# Designing a nanobody against a DUF296 domain-containing protein

The target, a DUF296 domain-containing protein from candidate-phyla bacteria: MLKARSGNYLVVRFQDGEALPQGLLELGIRAGAILGGVGMLRDLVLAYWNGEEYVRAPVEEPVELISFQGNFGEREGEIVAHVHAAVAKEGGAALGGHLVEATVHNTAEVIILELPGISMERRPEPSGLAGLYPKETG

The starting nanobody: QVQLVETGGGLVQPGGSLRLSCTASGFTLSQYMVTWYRQAPGKQRELVAVIRFIKNRTNYTDSVRGRFTISRDNTKNMVYLQMNSLKPEDTAVYYCNVDDGFSWGQGTQVTVSS

Computed backbone of the complex, before any changes:
């Protein structure tokens, strides 16, 4: 991956063949926002929370990445990246959901805002999901 | 009750081999990205190996690439970590987890010592 930083803004270009969310986790960001991203993905797995589990939908063919947003936080001391994506197939049909895994196809270009003054803790919820509990750090 | 259980750790000499197993109760591992982690005393837990849901693609941390192999057996609902050419620096408690992230289990201790 290629990176450039200005203040709390980080621009990342993920190169062909890099894995997501692994490439995001390698950034070491414990609190932050993914402001947006463009590019292409292949071997993508999207998921939908049905109230009991994430129902998984594989998309093996290369797709256009048309929306890429989320946040970074911590769950039980480990970095998590909570990312939703929308993609377009050849011909323009779009689909989206929770990003489980993907391979970068050609490029993925992402803008990130780091939030060092905010704790982004994830905690279990009665719904079965991990909820975000933001707090100012002193 | 959903639970992940790690087994197969032990004491082994440098250059030896071990095979760790990750199994699940209450759900099927085949639809999950499964990751092996390790934690040495006084260190942060670190990623070791990943096996993806799609096409069983694999990734490894640099320090184990070529020595460790992650694999999946869907007929047994198991994920394995085959560890070859073990070194003293591989000594750690090894954990498995999934892409949705459950609470950490007890792990399995691997000790590489002469």
């Amino acid at each position: 991956m290629l990176k450039a930083r200005s203040g709390n803004y980080l621009v990342v270009r993920f190169q062909d063949g890099e894995a997501l969310p692994q490439g995001l986790l390698e950034l070491g960001i414990r609190a932050g926002a993914i402001l947006g991203g463009v590019g292409m993905l292949r071997d993508l797995v999207l998921a939908y929370w049905n109230g009991e589990e994430y129902v998984r939908a594989p998309v093996e063919e290369p797709v256009e990445l048309i929306s890429f947003q989320g946040n970074f936080g911590e769950r039980e001391g480990e970095i998590v990246a909570h990312v939703h994506a929308a993609v377009a197939k050849e011909g323009g049909a779009a689909l989206g959901g929770h990003l489980v895994e993907a391979t970068v196809h050609n490029t993925a270009e992402v803008i990130i805002l780091e939030l060092p003054g905010i704790s982004m803790e994830r905690r279990p919820e009665p719904s079965g999901l991990a909820g975000l509990y933001p707090k100012e750090t002193g | 009750q959903v639970q992940l259980v790690e087994t197969g750790g032990g004491l082994v000499q440098p250059g030896g081999s071990l095979r760790l197993s990750c199994t699940a109760s209450g759900f099927t591992l085949s639809q999950y990205m499964v990751t092996w982690y390790r934690q040495a005393p006084g260190k942060q837990r670190e990623l070791v190996a990943v096996i993806r849901f799609i096409k069983n693609r694999t990734n490894y941390t640099d320090s184990v690439r070529g020595r460790f192999t992650i694999s999946r057996d869907n007929t047994k609902n198991m994920v394995y970590l085959q560890m070859n050419s073990l070194k003293p620096e591989d000594t750690a408690v090894y954990y498995c987890n999934v892409d949705d992230g459950f609470s950490w289990g007890q792990g399995t201790q691997v000790t590489v010592s002469s």

The site consists mostly of target strands, where nonpolar P21, V45 and V100 lie among acidic D43, E60 and E101 and basic R56. The nanobody's CDR3 loop and framework also reach target R75, E76 and E78.

All structures and binding outcomes here are computed predictions, and none comes from an experiment. Numbering is sequential along each chain, without an antibody scheme. Each variant is compared with the template, the best design so far.

## 1. What do I54L and D99L do together?

The pair is predicted to be neutral, so the template stays. In CDR2, I54 rests against target D43, V45, E60 and E101, while D99 in CDR3 forms a salt bridge with target R56. Neither leucine can be placed reliably, leaving the result unexplained.

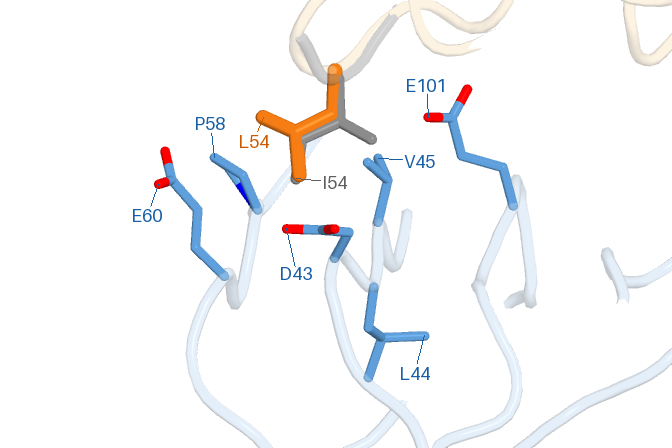
I54L near target D43, V45, E60 and E101, with the old side chain gray, the new one orange and target residues blue. Here and below, any dashes link polar atoms that lie close in one sampled model; some don't hold up in repeat predictions, and the text doesn't count them.

## 2. How does D99E fare?

Computed binding holds level, and D99 stays. Glutamate keeps the negative charge that pairs with target R56, a plausible reason, although its position is uncertain.

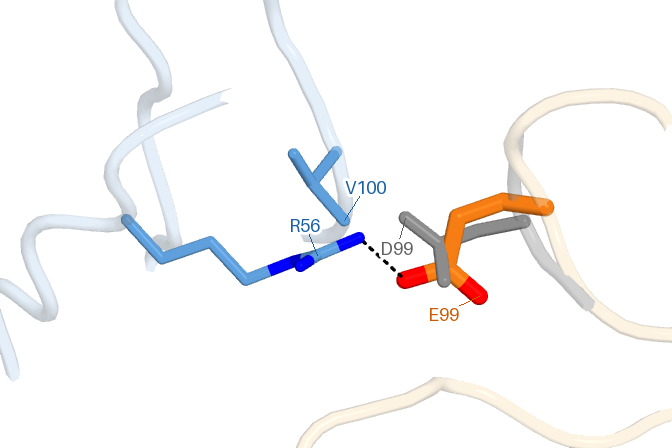
D99E beside target R56 and V100.

## 3. What follows from K55Y?

Predicted affinity decreases, and the mutation is dropped. K55 in CDR2 forms salt bridges with target D43 and E60. The tyrosine has no dependable placement, but losing a positive charge beside two acids is a likely cost.

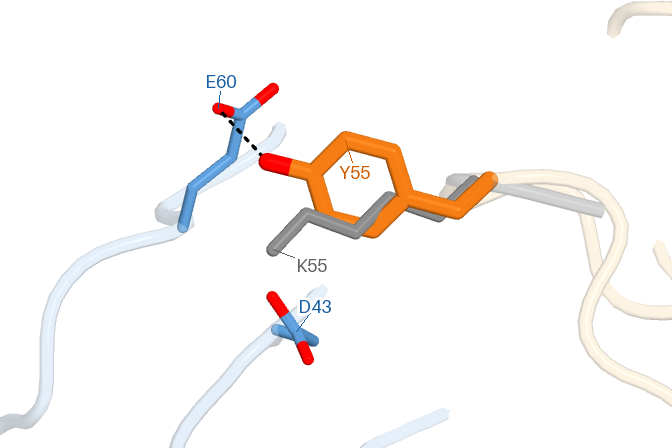
K55Y beside target D43 and E60.

## 4. What happens with R52F and G101W?

This variant comes out ahead in the prediction and becomes the template. In CDR2, R52 has a salt bridge to target E101 and hydrogen bonds to D43 and T103, whereas phenylalanine lies against A19, Q22 and E101. In CDR3, tryptophan keeps glycine's backbone hydrogen bond to target R75 and adds contact with H82, H98 and A130.

Framework Y37 and Q44 gain hydrogen bonds to target E78 and R30, respectively, while binder K55 loses its bridge to E60. Added aromatic packing may outweigh the lost polar bonds, but neither mutation can be credited alone.

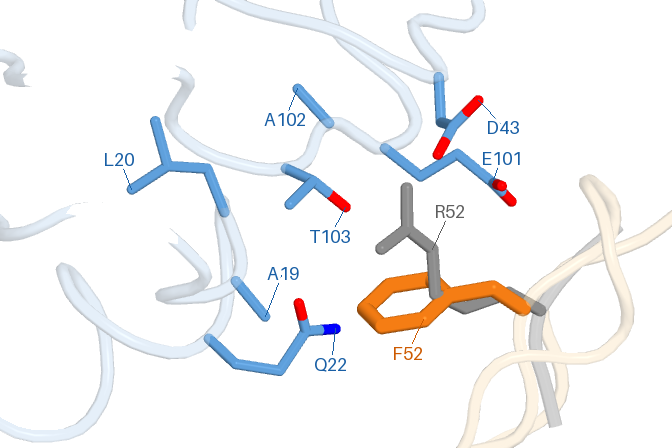
R52F among target A19, Q22, D43, E101 and T103.

## 5. How do F52G and F53Y affect the complex?

They are predicted to destabilize it greatly and are discarded. Glycine removes the ring touching target A19, Q22 and E101, and tyrosine adds a hydroxyl to a residue whose backbone bonds to E101. Lost packing and a looser CDR2 could be responsible, though the new arrangement is uncertain.

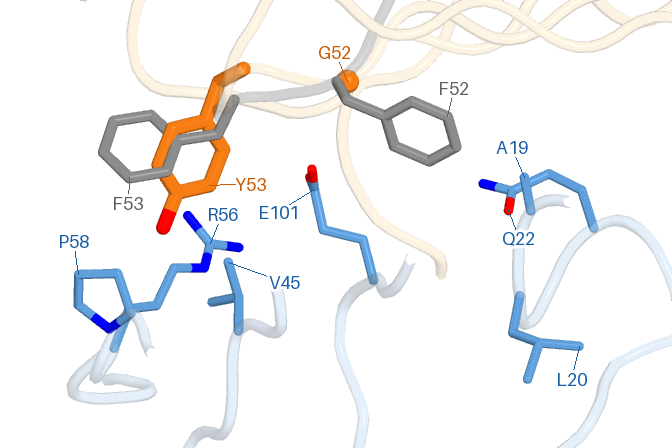
F52G and F53Y near target A19, Q22, V45 and E101.

## 6. What does N59I do?

Computed binding goes up sharply, and I59 enters the template. Asparagine at this CDR2 position only grazes target A19, whereas isoleucine sits against both A19 and Q22. The gain belongs to this one mutation, probably because a branched nonpolar side chain covers the patch without burying a polar amide.

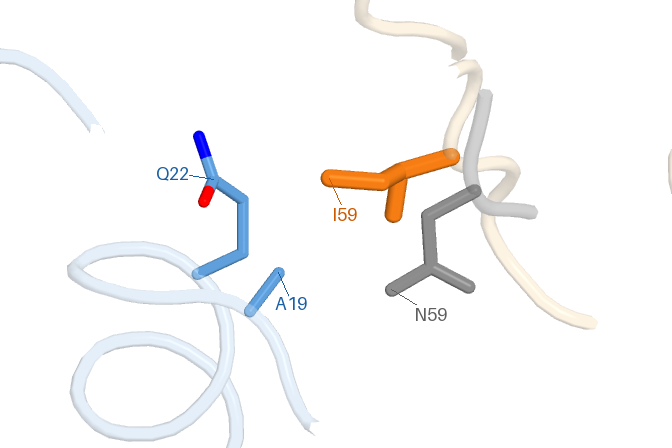
N59I beside target A19 and Q22.

## 7. Where does M33L leave the design?

It comes out behind in the prediction, so M33 stays in CDR1. Methionine lightly brushes target Q22, V100 and E101, and leucine makes fuller contact with the last two. These contacts do not explain the loss.

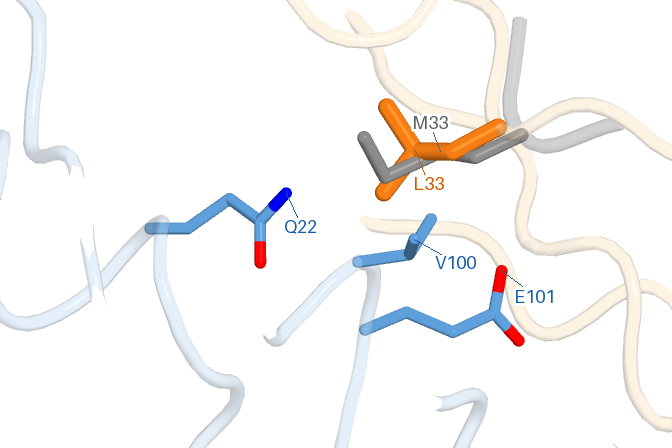
M33L beside target Q22, V100 and E101.

## 8. What comes of Y32V with F52Y?

Predicted affinity is about unchanged, and neither is kept. In CDR1, valine touches target R56 as tyrosine does. Binder Y52 retains phenylalanine's contacts and adds hydrogen bonds to target Q22 and the L20 backbone. Such bonds may only repay the cost of shedding water, or the two mutations may offset each other.

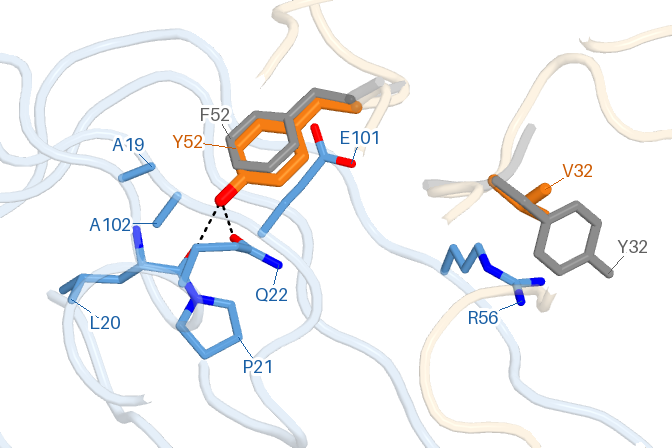
Y32V and F52Y with target L20, Q22, R56 and E101.

## 9. How do Y32D and F53K fare?

The pair is predicted to be strongly deleterious and is dropped. Binder D32 replaces packing against target R56 with a salt bridge, but binder D99 loses its own bridge to that arginine. K53 keeps the backbone bond to target E101 and touches V45 as well as P58. The acids may compete for R56, and lysine's charge may suit its nonpolar neighbors poorly.

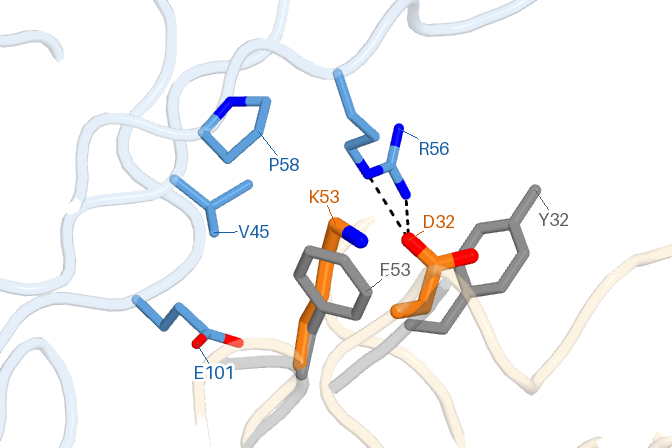
Y32D and F53K with target V45, R56, P58 and E101.

## 10. What do D100E and F102E do in CDR3?

Computed binding barely moves, so the template stands. Binder position 100 trades hydrogen bonds to target R75 and H98 for packing against Y54 and V100. E102 gains a salt bridge to target R75 but lacks phenylalanine's contacts with R123 and P124. Binder D99 also loses its bridge to target R56. Gains and losses appear to cancel.

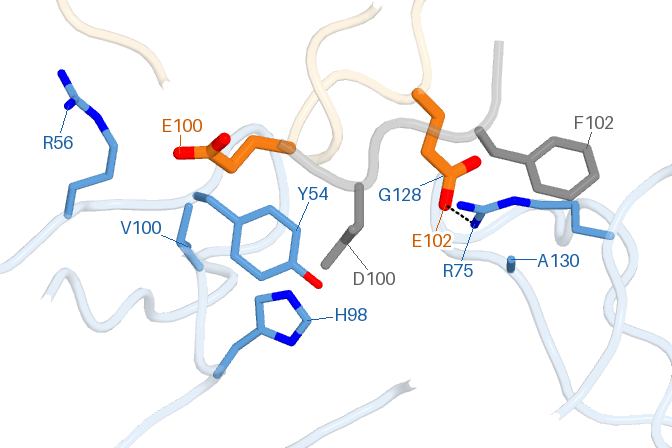
D100E and F102E with target Y54, R75, V100 and A130.

## 11. What if D100H accompanies F102E?

This pair is also predicted to be neutral and is set aside. Histidine keeps the backbone bond to target R75 but loses the bond to H98. Binder E102 again pairs with R75, while framework W104 leaves target E78. The salt bridge may simply compensate for the lost contacts.

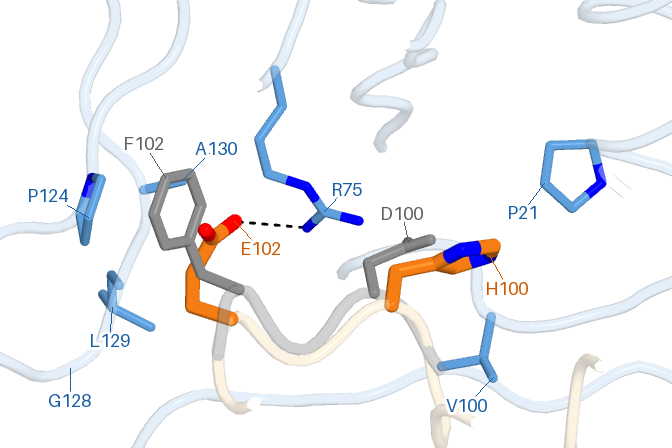
D100H and F102E with target R75, V100, P124 and A130.

## 12. What is the effect of F52H with F53I?

Predicted affinity increases, and both pass into the template. Histidine gives up packing against target A19 and Q22, but hydrogen-bonds to Q22 and still touches E101. Isoleucine exchanges contact with target P58 for V45 and E101, preserving the backbone bond.

Binder M33 now meets target P21, and binder D100 meets target Y54 while losing its bond to R75. A small polar ring beside a compact nonpolar residue may fit better, though their contributions cannot be separated.

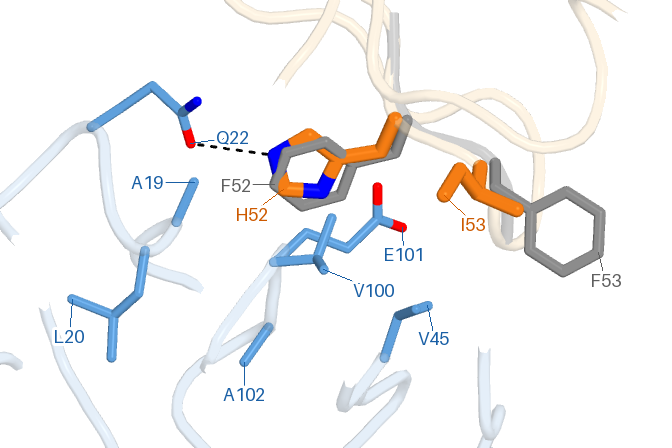
F52H and F53I with target A19, Q22, V45 and E101.

## 13. How does Y32K compare?

It comes out level in the prediction, and Y32 stays. Tyrosine lies against target R56, whereas lysine brings a like charge close to it. Repulsion would be expected, so the contacts do not explain this tolerance.

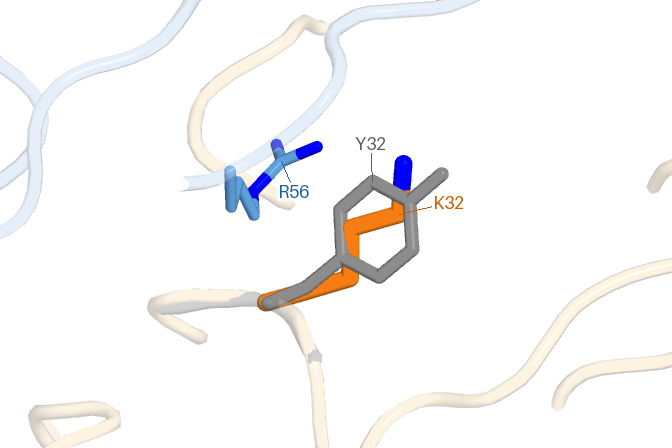
Y32K beside target R56.

## 14. What happens with H52W and I53R?

Computed binding goes down steeply, and both are rejected. Tryptophan spreads over target A19, E101, A102 and T103 but lacks the hydrogen bond to Q22. Arginine keeps only the backbone bond to E101, losing isoleucine's packing.

Binder M33, D99 and D100 also lose packing, while new contacts include a salt bridge from framework R45 to target E76. Two bulky replacements may shift the nanobody into a poorer fit.

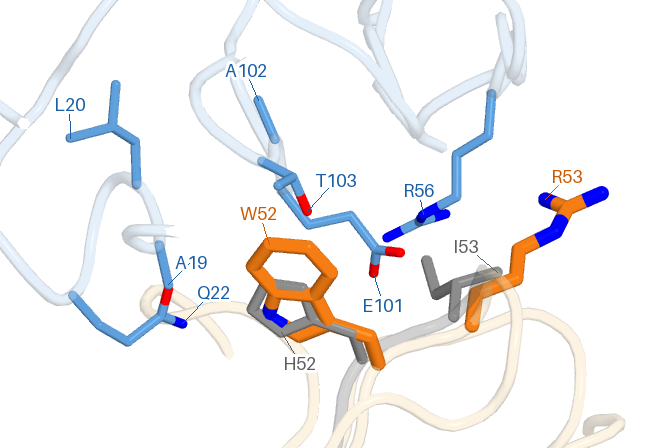
H52W and I53R with target A19, Q22, E101 and T103.

## 15. What do M33H and W101E do together?

They are predicted to destabilize the complex and are not kept. Histidine retains contact with target P21 and adds hydrogen bonds to target E101 and the V100 backbone. The new CDR3 glutamate replaces a backbone bond to target R75 with a salt bridge. However, binder Y37 and F102 lose contact with target E78 and P124, respectively. The added polar bonds may not repay that lost packing.

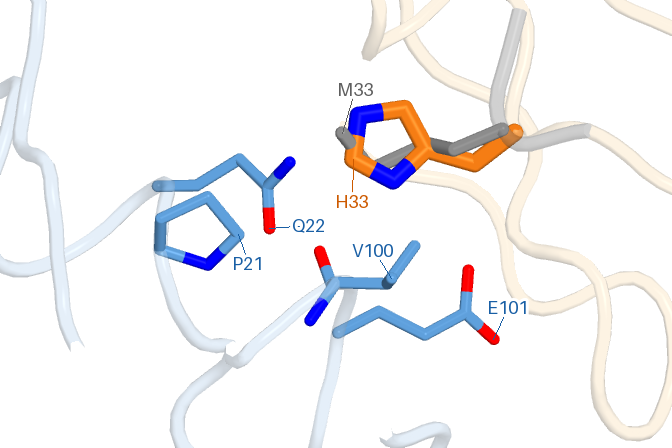
M33H among target P21, Q22, V100 and E101.

## 16. How do H52L and R57E fare?

The variant falls far behind in the prediction, leaving the template intact. Leucine touches target E101 but cannot hydrogen-bond to Q22. In CDR2, R57 rests on target A19 and bonds to T103 and the G17 backbone, whereas glutamate puts a negative charge near target D43. Lost hydrogen bonds and repulsion probably both contribute.

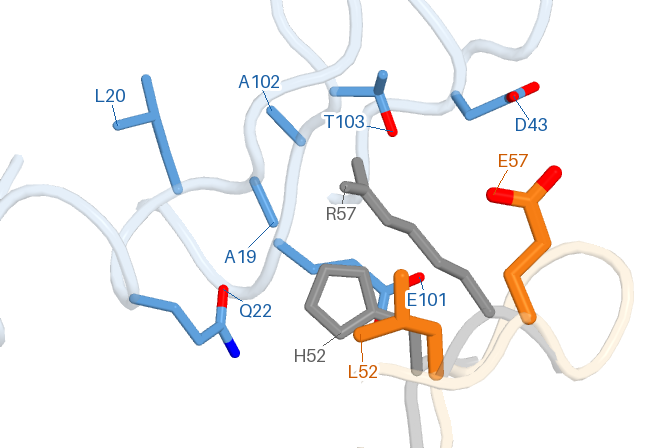
H52L and R57E with target A19, Q22, D43 and T103.

## Which design is best, and what does this target want?

The best design carries R52H, F53I, N59I and G101W, and its computed binding is far above that of the starting nanobody, with a confidently modelled interface.

Its sequence: QVQLVETGGGLVQPGGSLRLSCTASGFTLSQYMVTWYRQAPGKQRELVAVIHIIKNRTIYTDSVRGRFTISRDNTKNMVYLQMNSLKPEDTAVYYCNVDDWFSWGQGTQVTVSS

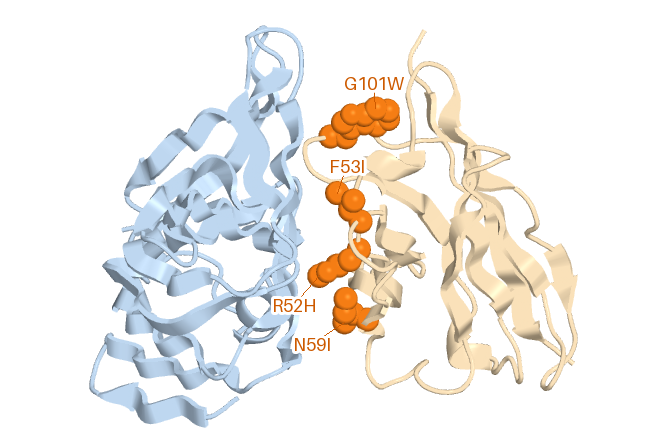
The whole final complex, with the target pale blue, the binder pale orange and side chains that differ from the start as orange spheres.

The predictions favor a CDR2 that combines compact packing with well-placed polar groups. The clearest preference is isoleucine at binder position 59, against target A19 and Q22. Paired mutations suggest a modest ring such as histidine at 52 and a branched nonpolar residue at 53, by target V45. The backbones of binder I53 and I54 bond to target E101, positive K55 complements target D43, and R57 bonds to target G17 and T103.

In CDR3, the favored design pairs acidic D99 and D100 with target R56 and sets aromatic W101 and F102 by target R75. Framework Y37, Q44 and W104 extend the interface to target E78 and R30. Methionine is preferred at binder position 33, while 32, 99, 100 and 102 accept some substitutions without predicted gain.

The predictions disfavor tyrosine at binder position 55 and leucine at 33. With less certainty, since these mutations come in pairs, they also disfavor glycine, leucine or tryptophan at 52, tyrosine or a positive charge at 53, and an acid at 57 or 101.